A phenylalanine set among glycines in a loop is the most distinctive residue of this site on a rhodanese domain-containing protein from a Hyphomicrobiaceae bacterium. The binder designed against it was a nanobody. All structures and binding effects described here were computed, and none was measured.

Target sequence: MSTTAQIPDRVHPQEAHKLMQDAGLVLIDIRTEGEWMRSGIAEGAITLTAAGPEFVEHVLELLGNDKTKPFALICASGNRSAHVQRFMQAHGFTQAVNVVEGMTGGFGAGPGWILRGLPTVPYHHRRTG

Starting nanobody: QVQLQESGGGLEQAGDSLRLSCAASGLTFDVLEEGWFRQAPGKEREFVAYIEVDPGFTYYTNSVKGRFTISRDNAKNTVYLQMNSLKPEDTAVYYCARHVLITSGGRITLENYWGQGTQVTVSS

Residues are numbered sequentially along each chain, without an antibody numbering scheme. At the start, the target's Phe107 was surrounded by the nanobody's Glu33, Phe37, Tyr50, Ala97 and His99. The nanobody's CDR2 met two helical stretches of the target, one carrying Glu35 and Arg38, the other Asn79, Arg80 and His83. CDR3 reached the target's Ser39, Thr104 and Leu115. Each design was built on the best one so far, called the baseline, and compared with it.

The first design, T103R in CDR3, was expected to be a much stronger binder. Threonine had made no lasting contact, whereas arginine hydrogen-bonded to the backbone of the target's Arg38. Its long side chain, tipped with hydrogen-bond donors, probably reached a carbonyl that threonine could not. Elsewhere, the nanobody's Leu110 gained contact with the target's Ile114, and its Glu33 lost a hydrogen bond to the Phe107 backbone. This design became the baseline.

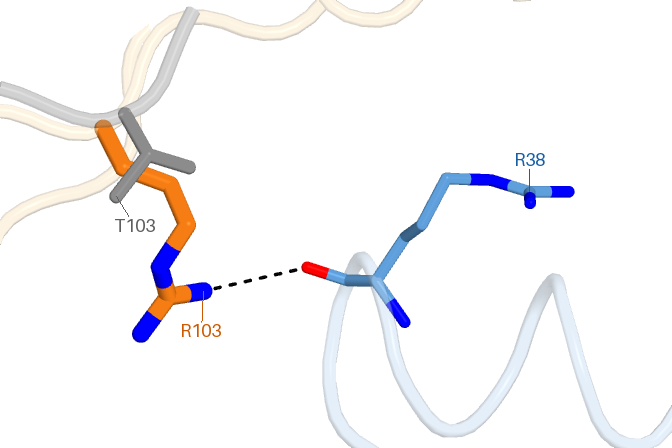
T103R beside the target's Arg38, with the old side chain in gray, the new one in orange and target residues in blue. Here and below, any dashes link polar atoms that lie close in one sampled model; the text follows the consensus of the predictions, so the two can differ.

With Y50N in CDR2, predicted binding was about the same. Tyrosine had hydrogen-bonded to the target's Asn79 and rested against Phe107, while the smaller asparagine held no steady contact. The contacts do not explain why this loss cost so little. The baseline kept Tyr50.

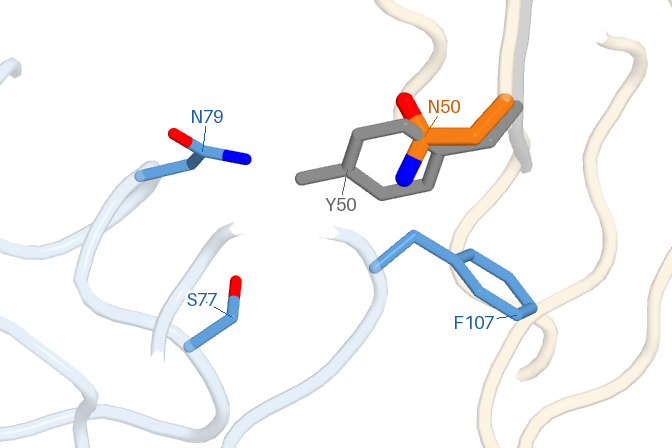
Y50N with the target's Ser77, Asn79 and Phe107.

L101I+R103S+L110F, all in CDR3, made the nanobody far less likely to bind, by the model. Ile101 kept leucine's contact with the target's Ser39 and added Arg38, and Phe110 met the same Thr104, Ile114 and Leu115 as before. Ser103, however, lost the hydrogen bond to the Arg38 backbone. That loss was the likeliest cause, although the two altered hydrophobic shapes may also have fitted less well. None was kept.

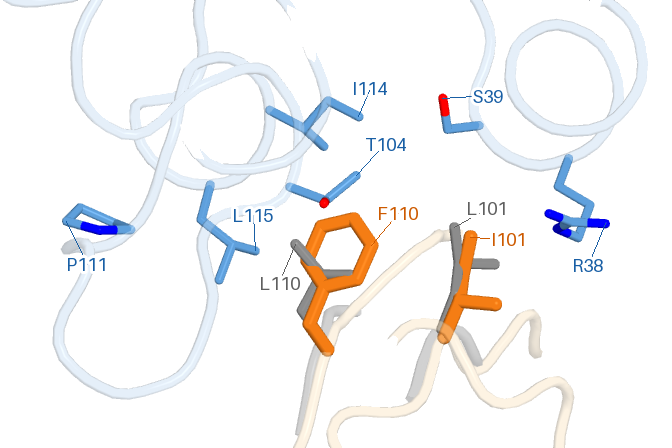
L110F and L101I near the target's Arg38, Ser39, Thr104, Ile114 and Leu115.

Predicted binding was also much weaker for E33D+D54G+L101V, which shortened a side chain in each CDR. Asp33 stayed against the target's Phe107 but lost glutamate's hydrogen bond to Ser77. Gly54 gave up everything aspartate had supplied, including a hydrogen bond to the target's Thr32 and a salt bridge with Arg38. Val101 left Ser39 and only grazed Arg38. A new hydrogen bond from the nanobody's Arg103 to the target's Met37 backbone evidently did not compensate, and the baseline stood.

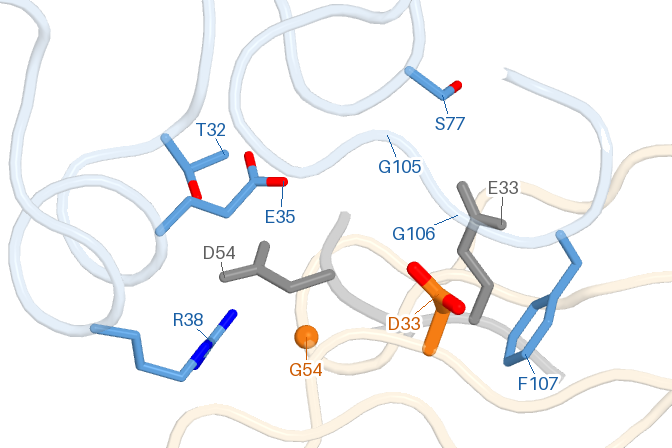
D54G and E33D with the target's Thr32, Glu35, Arg38, Ser77 and Phe107.

E34M+Y59H was expected to be a stronger binder. Position 34 in CDR1 only brushed the target's Phe107 with either side chain, and His59 in CDR2 lay against Asn79 as tyrosine had. The nanobody's Phe57 gained contact with Asn79 too. These small differences do not clearly explain the gain. Methionine may have suited the nanobody's own fold, since this position usually faces the core. Both substitutions entered the baseline.

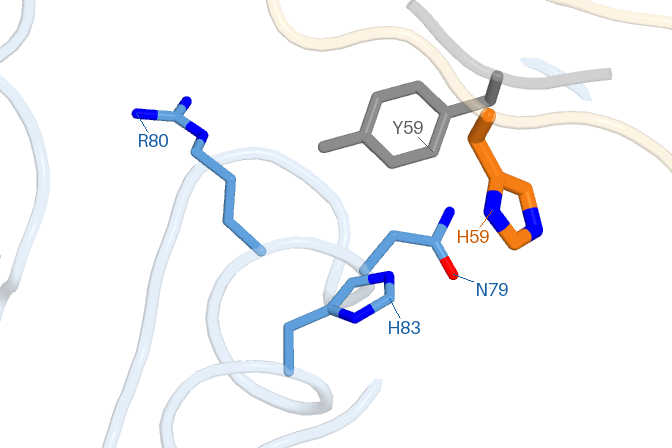
Y59H beside the target's Asn79, Arg80 and His83.

By the model, D30T+E33M+N112M was more likely to bind. In CDR1, Thr30 had less contact with the target's Arg38 than aspartate had, and Met33 gave up the hydrogen bond to Ser77 while staying against Phe107. In CDR3, Met112 took over asparagine's contact with Phe107, and the framework's Phe47 now joined in. Flexible, nonpolar methionines plausibly made a better lining for the aromatic ring than a carboxylate and an amide, though no substitution was isolated. All three were carried into the baseline.

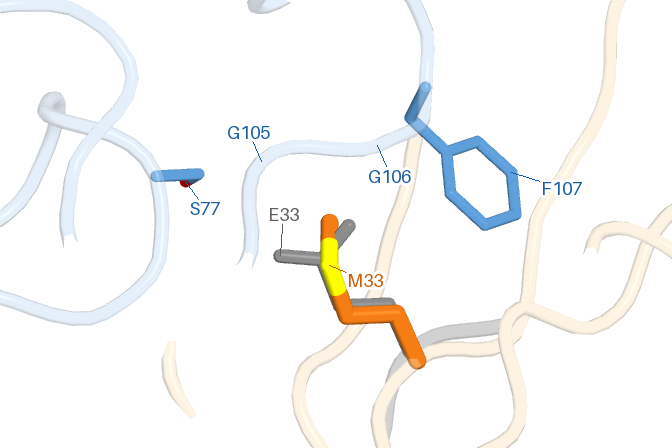
E33M with the target's Ser77, Gly105, Gly106 and Phe107.

M33V+F57S+H99S was expected to be a far weaker binder. The model could not place it reliably, so only the old contacts offer clues. Met33 had touched the target's Phe107, and Phe57 in CDR2 had spread across Asn79, Arg80 and His83. His99 in CDR3 had hydrogen-bonded to the backbone of Thr104 and Gly105 while lying against Gly106 and Phe107. Smaller side chains probably left gaps in both regions, and the design was dropped.

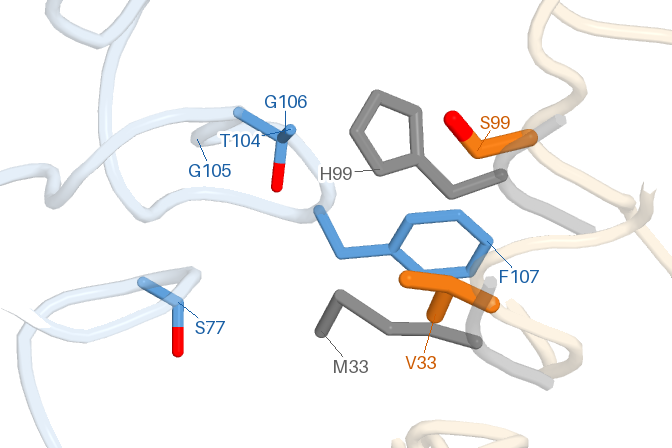
H99S and M33V with the target's Ser77 and its loop from Thr104 to Phe107, the side chains shown in close-up.

The single substitution D54P in CDR2 weakened predicted binding. Proline still touched the target's Arg38 but lost the salt bridge, the hydrogen bond to Thr32 and the contact with Glu35. Aspartate's polar interactions thus seemed to outweigh any repulsion from the like-charged Glu35, although proline may also have strained the loop. Asp54 stayed.

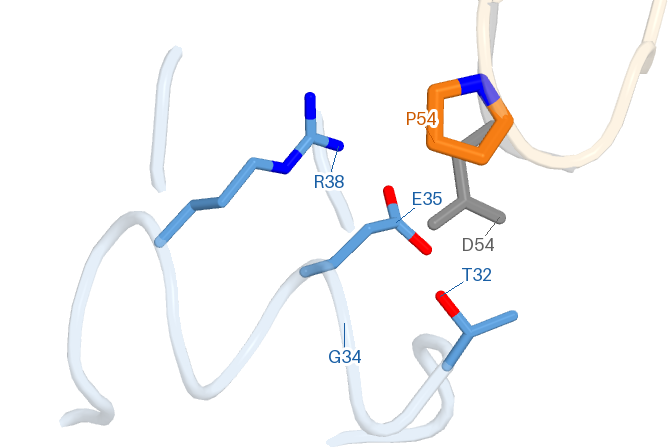
D54P with the target's Thr32, Gly34, Glu35 and Arg38.

Replacing the acquired methionines through M33E+M34S+M112N gave a design expected to bind more weakly. Glu33 and Asn112 still touched the target's Phe107, and Ser34 remained marginal to it. However, the nanobody's Phe47 lost contact with that ring, and its His99 no longer nestled against Thr104. The result fitted a preference for nonpolar surroundings at Phe107, without showing which methionine mattered most. All three remained in the baseline.

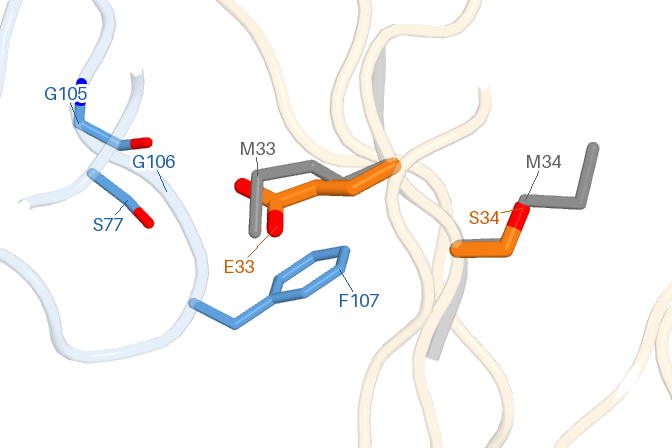
M33E and M34S near the target's Ser77, Gly105, Gly106 and Phe107.

L32R+E52P was much less likely to bind, by the model, which found no dependable arrangement for the complex. Leu32 in CDR1 had rested on the target's Thr104, and Glu52 in CDR2 had formed a salt bridge with Arg80. Proline could not supply that charge, and arginine may have been unwelcome in leucine's place. Either could have been responsible, and neither was kept.

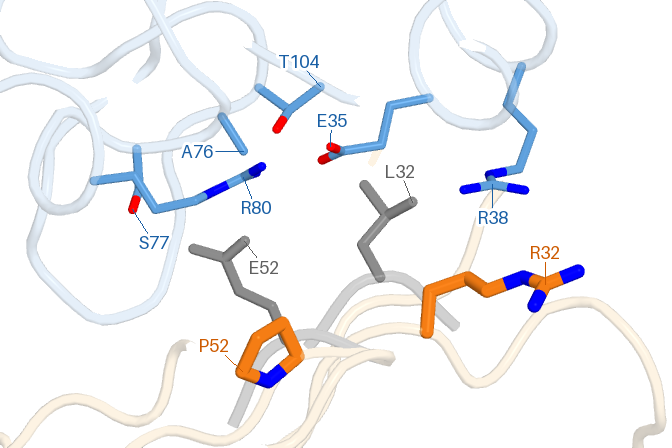
E52P and L32R laid onto the baseline's pose, with the target's Glu35, Arg38, Arg80 and Thr104.

For T30D+M33E+L110T, predicted binding was weaker. Position 30 only skimmed the target's Arg38 either way, and Glu33 again put a charge beside Phe107. Thr110 kept contact with Thr104 but lost the target's Ile114 and Leu115, a hydrophobic patch probably better served by leucine. The nanobody's His59 gained a hydrogen bond to Asn79, but the baseline was retained.

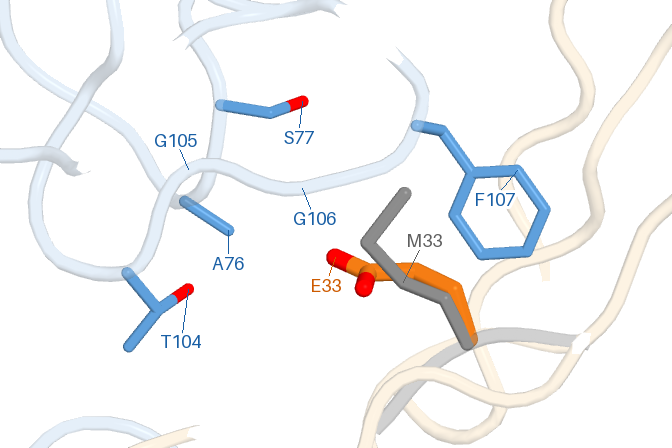
M33E with the target's Ala76, Ser77 and the loop from Thr104 to Phe107.

D54N+F57M+L101R was expected to be a much weaker binder, and its position on the target was uncertain. Asparagine removed the charge that Asp54 had paired with the target's Arg38. Methionine replaced the flat ring that had covered Asn79, Arg80 and His83. Arginine at 101, where leucine had touched Ser39, may have brought positive charge too near Arg38. These possible costs could not be separated, and the design was set aside.

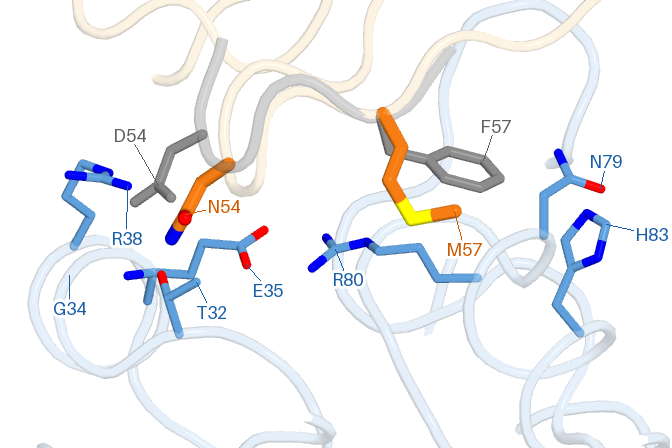
D54N and F57M laid onto the baseline's pose, with the target's Thr32, Glu35, Arg38, Asn79, Arg80 and His83.

Predicted binding became far weaker with G35S+R98Y+H99L. Here too no trustworthy complex emerged. The nanobody's Gly35 in CDR1 and Arg98 in CDR3 had been at the fringe of the target's Phe107, so larger or differently shaped replacements may have crowded the ring or disturbed the fold. Leucine could not reproduce His99's hydrogen bonds to the Thr104 and Gly105 backbone. The baseline was unchanged.

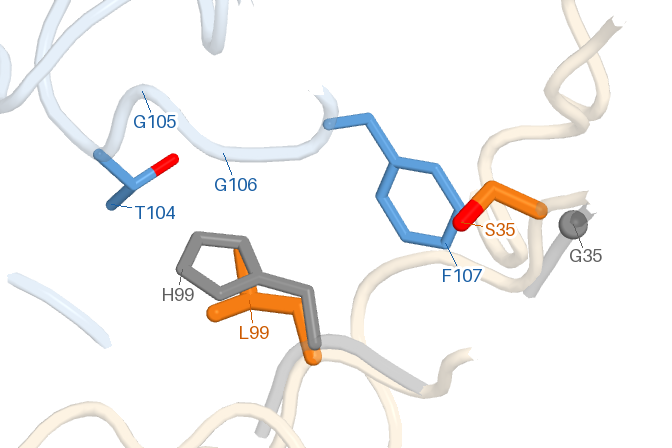
H99L and G35S laid onto the baseline's pose, with the target's Thr104, Gly105, Gly106 and Phe107.

M33T+E52D+H59V was less likely to bind, by the model. Yet Thr33 still touched the target's Phe107, Asp52 kept the salt bridge to Arg80 while no longer sitting close to Glu35, and Val59 still met Asn79. The contacts offer no clear explanation, though each smaller side chain may have fitted less snugly. None was adopted.

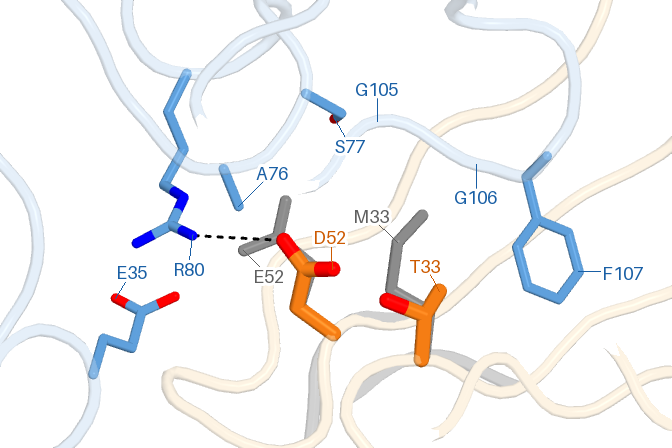
E52D and M33T with the target's Glu35, Ser77, Arg80 and Phe107.

Y50T+D54Y, both in CDR2, was expected to be a far weaker binder. Thr50 retained contact with the target's Phe107 but lost tyrosine's hydrogen bonds to Ser77 and Asn79, and the nanobody's Phe47 lost touch with the ring. Tyr54 merely brushed Thr32, Glu35, Arg38 and Arg80, with no salt bridge or hydrogen bond. Because Y50N had been tolerated on an earlier baseline and D54P had not been, position 54 was the stronger suspect. Both original residues stayed.

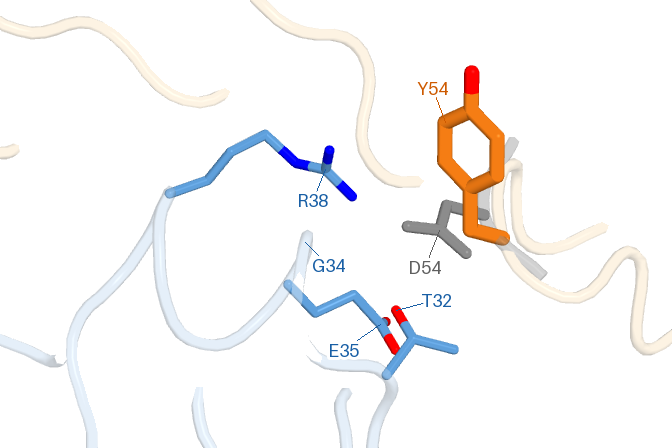
D54Y with the target's Thr32, Gly34, Glu35 and Arg38.

With R103L alone, predicted binding was much weaker. Leucine made no sustained contact, so the hydrogen bond to the target's Arg38 backbone disappeared, and the nanobody's His99 also lost its bond to the Gly105 backbone. Threonine, serine and leucine had all failed to engage the target from this position, which suggested that it needed both reach and a hydrogen-bond donor. Arg103 was retained.

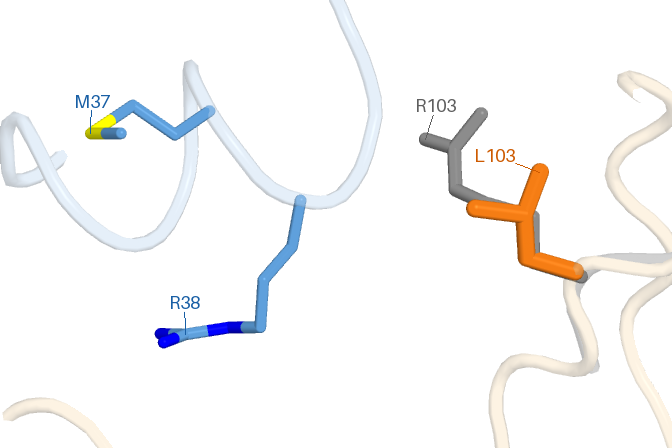
R103L beside the target's Met37 and Arg38.

The best design overall was the sixth, carrying D30T+E33M+E34M+Y59H+T103R+N112M. It had a confidently modelled interface and was expected to be a much stronger binder than the starting nanobody.

Final sequence: QVQLQESGGGLEQAGDSLRLSCAASGLTFTVLMMGWFRQAPGKEREFVAYIEVDPGFTHYTNSVKGRFTISRDNAKNTVYLQMNSLKPEDTAVYYCARHVLIRSGGRITLEMYWGQGTQVTVSS

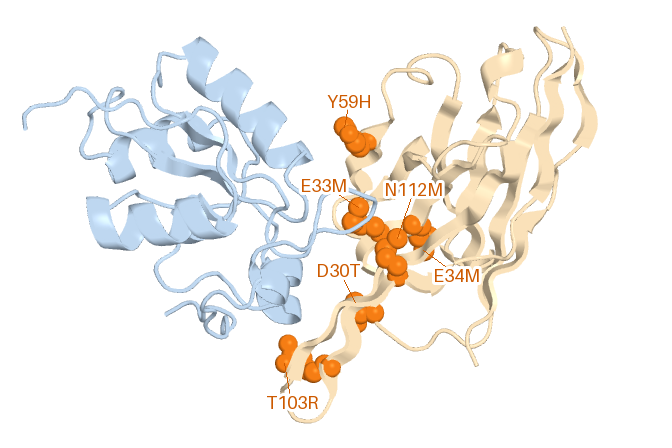
The final complex, with the target in pale blue, the nanobody in pale orange and the side chains that differ from the start as orange spheres.

The predictions favored a largely nonpolar enclosure for the target's Phe107, formed by the nanobody's Met33, Phe37, Phe47, Ala97 and Met112, with His99 hydrogen-bonding to the neighboring loop backbone. Tyr50 also lined it but appeared replaceable by asparagine. The clearest single-position preferences were arginine at 103, bonding to the target's Arg38 backbone, and aspartate at 54, engaging Thr32 and the Arg38 side chain.

On evidence from combined substitutions only, the predictions also favored an acid at the nanobody's position 52 for the target's Arg80, an aromatic ring at 57 across Asn79, Arg80 and His83, and leucine at 110 for Ile114 and Leu115. They argued against removing the charge at 54, putting a short or nonpolar residue at 103, replacing His99, or surrounding Phe107 with smaller or more polar side chains in place of the methionines.